Reading antibody side chains against a Lewinellaceae bacteriocin immunity protein

A phenylalanine on the target's first helix is the landmark of this site, lying where heavy and light chain loops meet, amid isoleucines, leucines and alanines. The target is a bacteriocin immunity protein from Lewinellaceae, possibly just one domain of it, and the binder is an antibody Fv.

Target sequence: MSINEILQAQFLEVVENQLRMDDPAETRLTLERLEQAGYSRQDSKKMISACVAVAIADTLSSNEPFDEARYIKNLNRLPDLPE

Starting antibody: VH: QVQLPESGPRLVKPSETLSLTCSVSGESISKKGNLWTWIRQHPGKGLEWIGNIYNTEITNYSPSLKTRLTISIDTSKNQFYLRLNSATAADTAVYYCARTSIEIDKTTGQLVIRGVWGQGTTVTVSS VL: DIVMTQSPLSLPVTPGEPASISCRSSQSLLFMKRFNLLDWYLQKPGQSPQLLIYLASNRASGVPDRFSGSGSGTYFTLKISRVEAEDVGVYYCMQTFDTSRTFGQGTKVEIK

Predicted structure:
Amino acid sequence: MSINEILQAQFLEVVENQLRMDDPAETRLTLERLEQAGYSRQDSKKMISACVAVAIADTLSSNEPFDEARYIKNLNRLPDLPE
Amino acid sequence: QVQLPESGPRLVKPSETLSLTCSVSGESISKKGNLWTWIRQHPGKGLEWIGNIYNTEITNYSPSLKTRLTISIDTSKNQFYLRLNSATAADTAVYYCARTSIEIDKTTGQLVIRGVWGQGTTVTVSS
Amino acid sequence: DIVMTQSPLSLPVTPGEPASISCRSSQSLLFMKRFNLLDWYLQKPGQSPQLLIYLASNRASGVPDRFSGSGSGTYFTLKISRVEAEDVGVYYCMQTFDTSRTFGQGTKVEIK
Repeated sequence: MSINEILQAQFLEVVENQLRMDDPAETRLTLERLEQAGYSRQDSKKMISACVAVAIADTLSSNEPFDEARYIKNLNRLPDLPE
Repeated sequence: QVQLPESGPRLVKPSETLSLTCSVSGESISKKGNLWTWIRQHPGKGLEWIGNIYNTEITNYSPSLKTRLTISIDTSKNQFYLRLNSATAADTAVYYCARTSIEIDKTTGQLVIRGVWGQGTTVTVSS
Repeated sequence: DIVMTQSPLSLPVTPGEPASISCRSSQSLLFMKRFNLLDWYLQKPGQSPQLLIYLASNRASGVPDRFSGSGSGTYFTLKISRVEAEDVGVYYCMQTFDTSRTFGQGTKVEIK
């Protein structure tokens, strides 16, 4: 297991926690939208986790808290992955 | 605070098994997000990664050592181990154990990586 | 295996002056377009190695702000803005991208 696999698992865990808490609700709504568009649940969660990864990386570079508004904006653009 | 003392025989005869223990204190070895690693340093040389083990018991081994190498974990003793079979003089080195922790704060989203190394133990392989 | 190449291998410095160490990887260390899986370590004389920088540019806890890391993909730099006597030792980069981790050869920093 590499460090990238550990990071990916942690980003997916963030997605699972958001779904469990329904917070933000936009994570559940995005998952439902992607599944309705024909993506598997696993692939949909992976795409959402890429949005989590960007948000966390931005926290590191900016030294600012997790930017929920930007995260939700990126979710709404899926399946276009964030840059 | 996490501490990682290494222990084991300081002298190993050629062809015998080199066995070391890393005793973990200050944290459970079963905690998710932790990577438990063995590194060695030959006299006058740089660092060489030996291998690692996760709390899931998944291991990764250096290709050059893989055929002789076993890394294992005992969660009840909060320890992880190095076994290197068929020791030769080329295995003489200082051996370190280390922990890498990767954590994401669930409230702030802050990602932090921490590294802690043991103090090292010298193992000499000699007749 | 991913080969890590450091330059220079020996770096004599004068206290108060800047220092720069480079690390090049045989393949990209960039994960998810955001995370460069490259760490920097310092081994001071007679001590165990210590983590200085993780993910190419993030200072580990307790590391002075005169240390900074930069770079992406295959080329990385560690900079010390003003070298102090306590900064002597051997600096290593290490890739954590592959399951088989590899260190660079080390850069020995010493007072000239």

That phenylalanine is target F11. Numbering runs sequentially along each chain, and antibody residues are marked heavy or light. Every structure and binding outcome here is a prediction, with no measured affinity behind it. Each design is compared with the parent sequence, meaning the best one so far.

The first swap, light R34Q in CDR-L1, is a large predicted loss. The arginine lies against target V54 and A57 and hydrogen bonds to the backbone of target E83, despite the like charge of target R70 nearby. With glutamine, the complex cannot be placed reliably. The shorter, neutral side chain probably cannot supply the same reach and polar pairing.

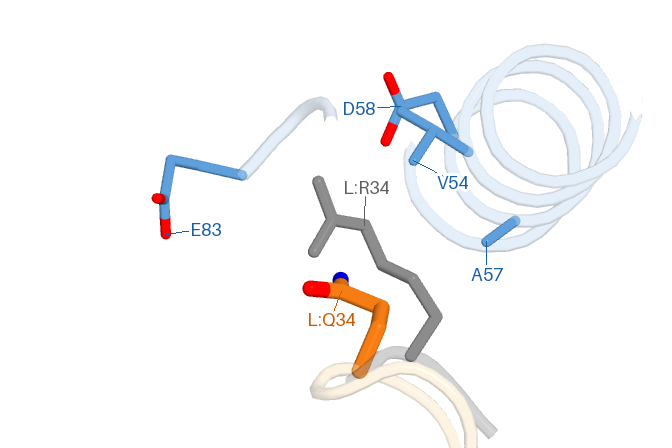
Light R34Q overlaid on the parent pose near target V54, A57, D58 and E83, with the old side chain gray, the new one orange and target residues blue. In every panel, a dashed line is a polar contact in that particular model; some don't hold up in repeat predictions, and the text doesn't count them.

Light D98K, in CDR-L3, scores below the parent sequence. The aspartate only grazes target S2, and the lysine finds no lasting partner. The pose shifts, with light L37 leaving target I3 and heavy L111 meeting target L7. The charge reversal may act indirectly, through the loop's position.

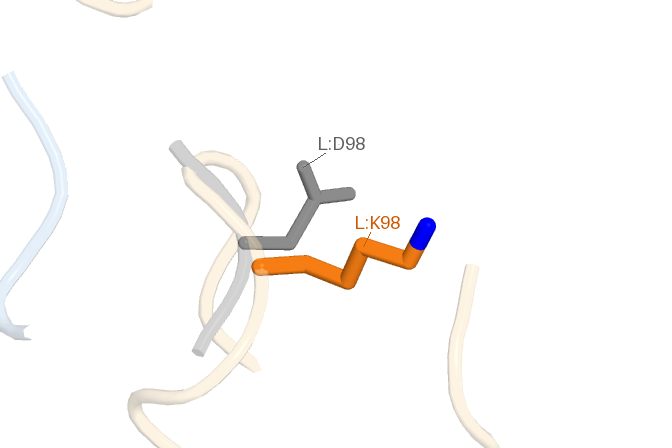
Light D98K, with no target residue close enough to be drawn.

Heavy E103Y, in CDR-H3, leaves the score about level. Either side chain just brushes target Q10, so the ring adds little. Elsewhere, heavy L111 trades target I56 for L7, and packing on target M1 and N4 thins. The parent sequence stays.

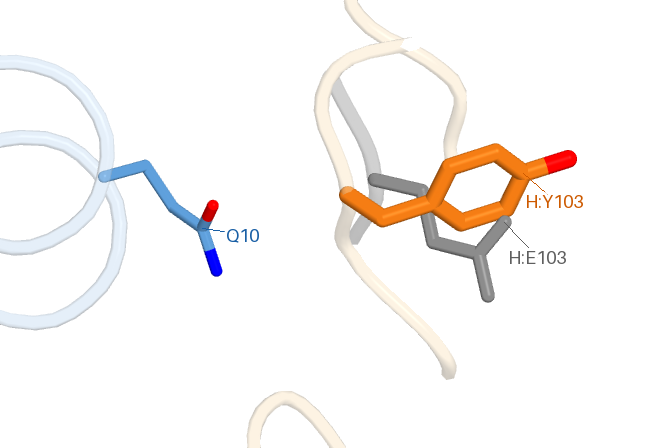
Heavy E103Y beside target Q10.

With light F31R, the antibody is a much poorer predicted binder. This CDR-L1 phenylalanine rests on target N4 and L7, whereas the arginine design yields no trustworthy pose. A flexible, charged side chain is likely a poor substitute for a flat ring against that leucine.

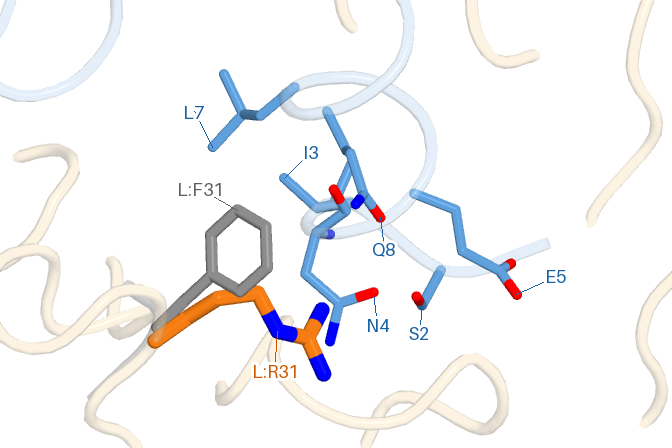
Light F31R overlaid on the parent pose, near target I3, N4, L7 and Q8.

Heavy L111K is strongly disfavored by the calculation. The CDR-H3 leucine covers target I56 and L60, and with lysine the binding arrangement becomes uncertain. A plausible reason is the cost of putting a charge among hydrocarbon side chains that cannot compensate for its lost water.

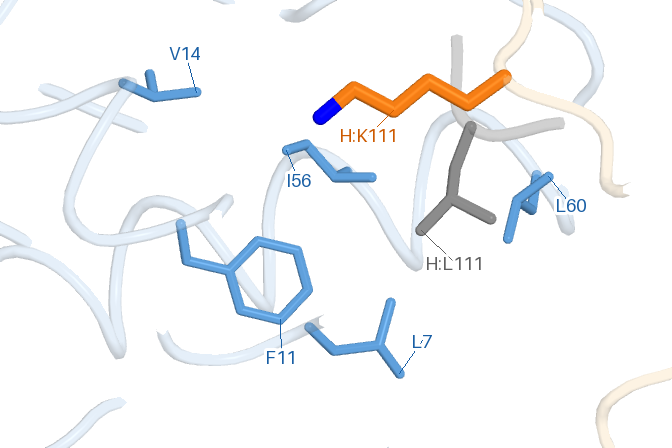
Heavy L111K overlaid on the parent pose among target L7, F11, V14, I56 and L60.

Heavy G109E, also in CDR-H3, makes no real predicted difference and is not kept. Glycine sits at the fringe of target I56, T59 and F66. Glutamate reaches far enough to lean on F66, while heavy L111 moves from target I56 to L7. There seems to be room for a side chain, though this acidic one earns nothing.

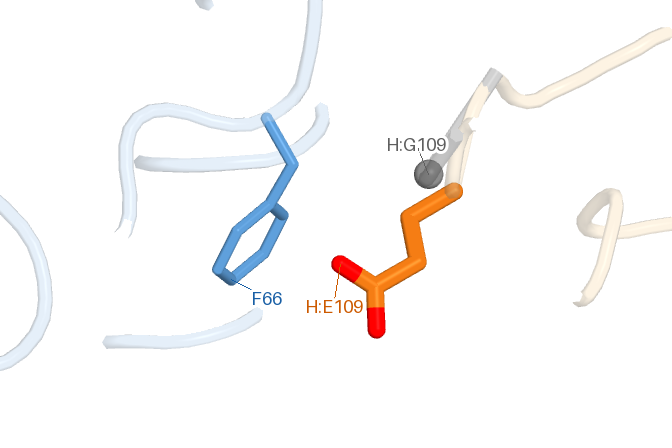
Heavy G109E next to target F66.

Light N58Y, in CDR-L2, scores far below the parent sequence. Asparagine makes only glancing contact with target L60, and the tyrosine design has no dependable pose. The rigid ring may be too bulky for this spot.

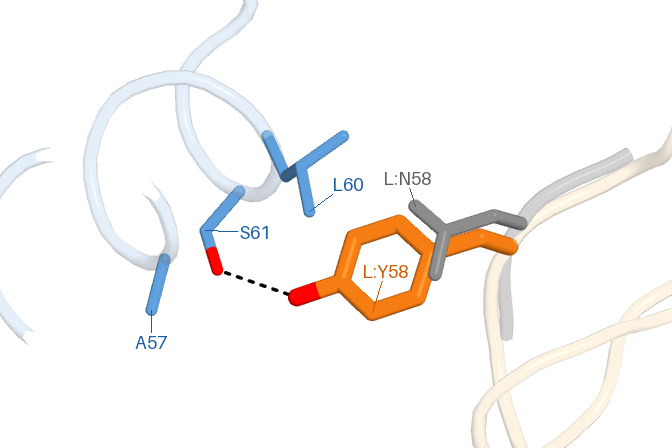
Light N58Y near target A57, L60 and S61.

At the same position, light N58Q is a predicted gain. Glutamine keeps the amide but adds a methylene, turning the glancing contact into proper packing on target L60, although heavy Y54 loses its hydrogen bond to the target M1 backbone. Together with the tyrosine result, this suggests room for a little flexible length but not a ring. This design becomes the parent sequence.

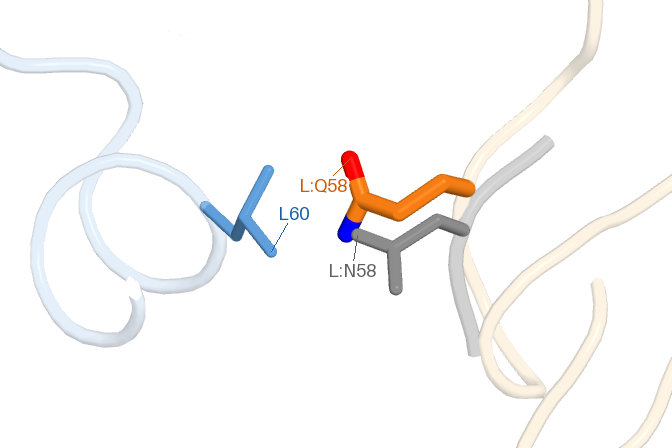
Light N58Q against target L60.

Heavy T100G, at the base of CDR-H3, is far inferior by the score. The threonine has no consistent target contact, yet removing its side chain leaves the pose unresolved. Direct contacts do not explain this; glycine may loosen the foot of the loop.

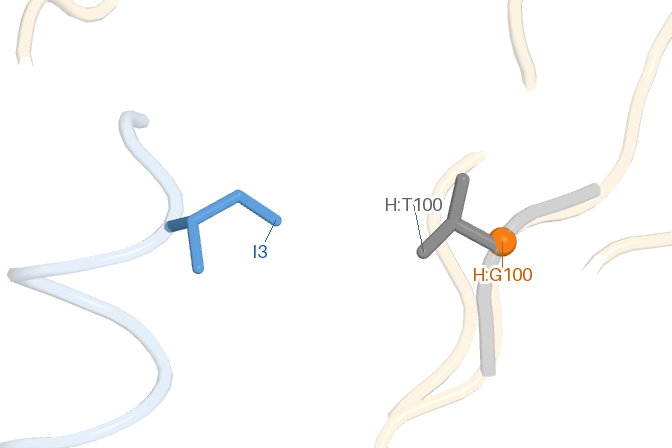
Heavy T100G overlaid on the parent pose near target I3.

Heavy K106N, further along that loop, scores about even with the parent sequence. Lysine and asparagine both skim target N17, and nothing else changes. The charge appears to matter little in this setting, and lysine is retained.

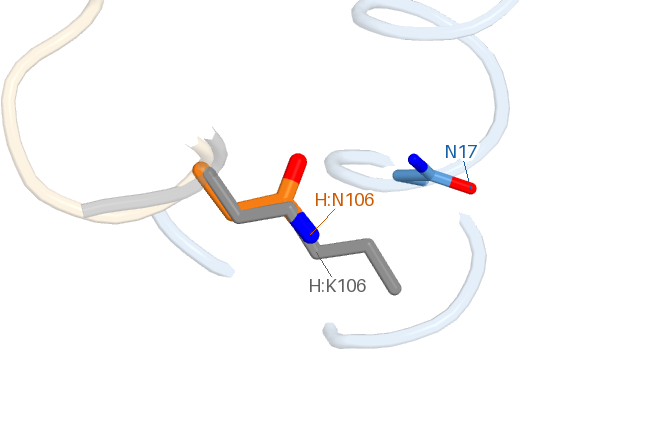
Heavy K106N beside target N17.

Heavy T100F brings a large predicted loss. Like threonine, phenylalanine makes no persistent contact with the target. Heavy L35 even gains packing on target I3, and heavy Y54 recovers its bond to the target M1 backbone, so the contacts give no explanation. Since both shrinking and enlarging this residue are costly, threonine may be the size that supports the loop.

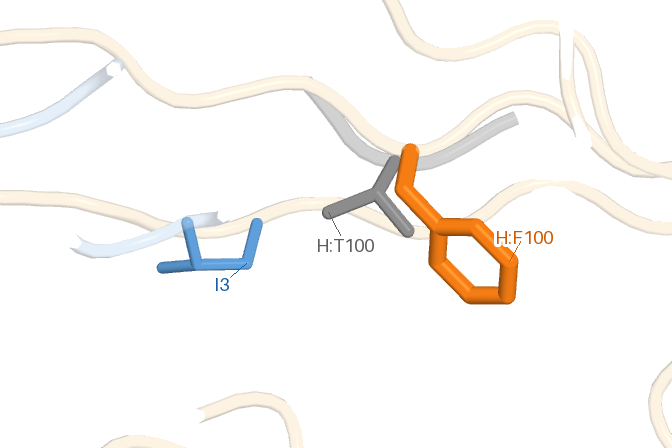
Heavy T100F near target I3.

Light M32F, in CDR-L1, gives a poorer predicted binder. Methionine spans target F11 and A53, while phenylalanine sits on A50 and A53 and gives up F11. The heavy Y54 bond to the target M1 backbone returns here too. The flexible methionine may simply fit between the helices more comfortably than a ring does.

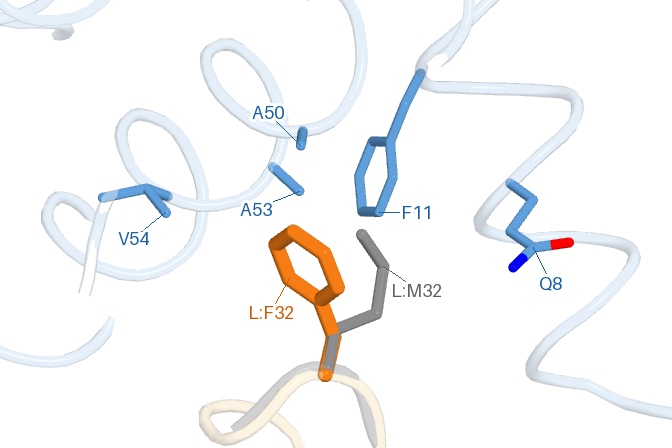
Light M32F among target Q8, F11, A50, A53 and V54.

Heavy G109M is favored by the calculation. Where glycine hardly reaches the target, methionine nestles against its V14, I56 and F66. Heavy K106 now lies along target E13 and V14, and light F35 reaches target I56, though the backbone hydrogen bond between heavy T108 and target F66 is lost. A long nonpolar side chain seems to fill this hydrophobic recess in a way glutamate does not. The swap joins light N58Q in the parent sequence.

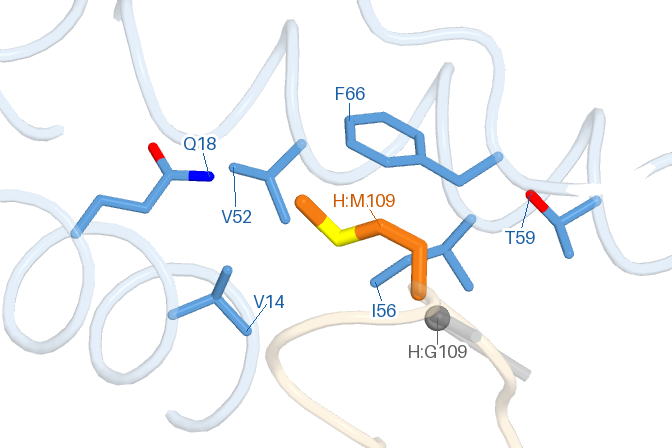
Heavy G109M among target V14, Q18, V52, I56, T59 and F66.

Combining light F31W, L37I and R101F gives a design that is superior by the score. The phenylalanine at light 31 by now contacts target N4, L7 and Q8, and the broader tryptophan extends that to F11. Light I37 covers target I3 and N4 just as leucine does. In CDR-L3, light R101 packs on target I3 and bonds to the M1 backbone, whereas the new phenylalanine rests on target S2.

Around them, light R34 gains a salt bridge with target D58, light T96 a backbone hydrogen bond with target I3, and heavy L111 contact with target L7. Hydrogen bonds from heavy N60 to target M1 and light F97 to target N4 disappear, as does light T99's packing on target S2. Wider aromatic coverage could contribute, but no single swap can be credited. All three are carried forward.

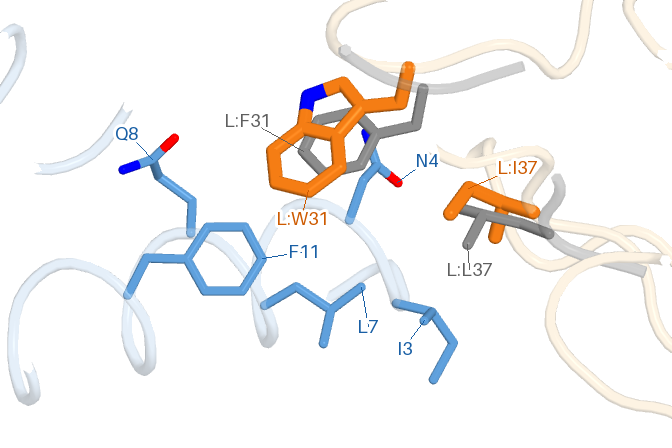
Light F31W and L37I with target I3, N4, L7, Q8 and F11.

Light F35Y, in CDR-L1, is neutral by the score. The phenylalanine contacts target F11, A53, I56 and A57. Tyrosine drops I56 but hydrogen bonds to the backbone of A53 and A57, while heavy M109 and light Q58 gain bonds with target T59 and L60, respectively. The new bonds may only repay the cost of burying polar groups, and the parent sequence is unchanged.

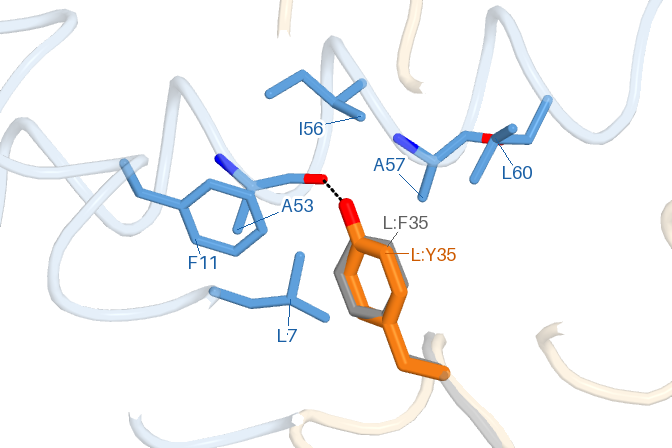
Light F35Y among target L7, F11, A53, I56, A57 and L60.

Heavy I104T with light F35Y and F97L yields no clear predicted gain or loss. In CDR-H3, heavy I104 packs against target Q10, F11 and I56; threonine lets go of F11 but adds hydrogen bonding to Q10. Light Y35 behaves as before, and heavy M109 again bonds to target T59. Light L97 keeps the backbone bond to target S2 and adds packing on N4. Individual effects could be small or could cancel, and none of these swaps is kept.

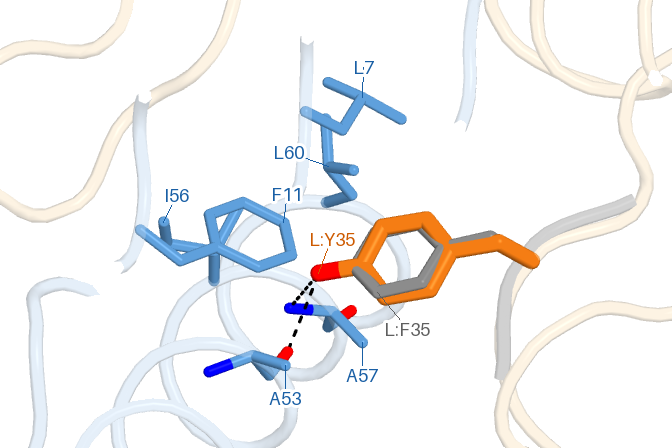
Light F35Y, one swap of this design, with target L7, F11, A53, I56, A57 and L60.

The best design overall carries heavy G109M and light F31W, L37I, N58Q and R101F. It scores far above the starting antibody, with a confidently predicted interface.

Final antibody: VH: QVQLPESGPRLVKPSETLSLTCSVSGESISKKGNLWTWIRQHPGKGLEWIGNIYNTEITNYSPSLKTRLTISIDTSKNQFYLRLNSATAADTAVYYCARTSIEIDKTTMQLVIRGVWGQGTTVTVSS VL: DIVMTQSPLSLPVTPGEPASISCRSSQSLLWMKRFNILDWYLQKPGQSPQLLIYLASQRASGVPDRFSGSGSGTYFTLKISRVEAEDVGVYYCMQTFDTSFTFGQGTKVEIK

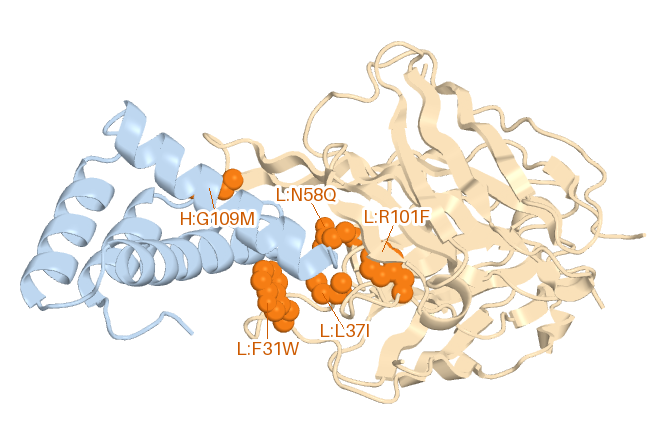
The whole final complex, with the target pale blue, the antibody pale orange and side chains that differ from the start as orange spheres.

For this target, the predictions favor nonpolar coverage of the helical surface around F11. That means an aromatic at light 31 over target L7, a flexible methionine at light 32 by target A53, and phenylalanine or tyrosine at light 35. From the heavy chain, they favor leucine at 111 and methionine at 109, meeting target I56 from a position that also lets the methionine reach V14 and F66. At the rim, they favor arginine at light 34, near target D58 and E83, and glutamine at light 58 against target L60.

The calculations argue against positive charge at light 31, light 98 or heavy 111, and against a ring at light 32 or light 58. Heavy T100 is best left alone even though it has no steady target contact. Heavy 103 and 106 tolerate the swaps tried, and extra hydrogen bonds alone do not ensure a better predicted binder.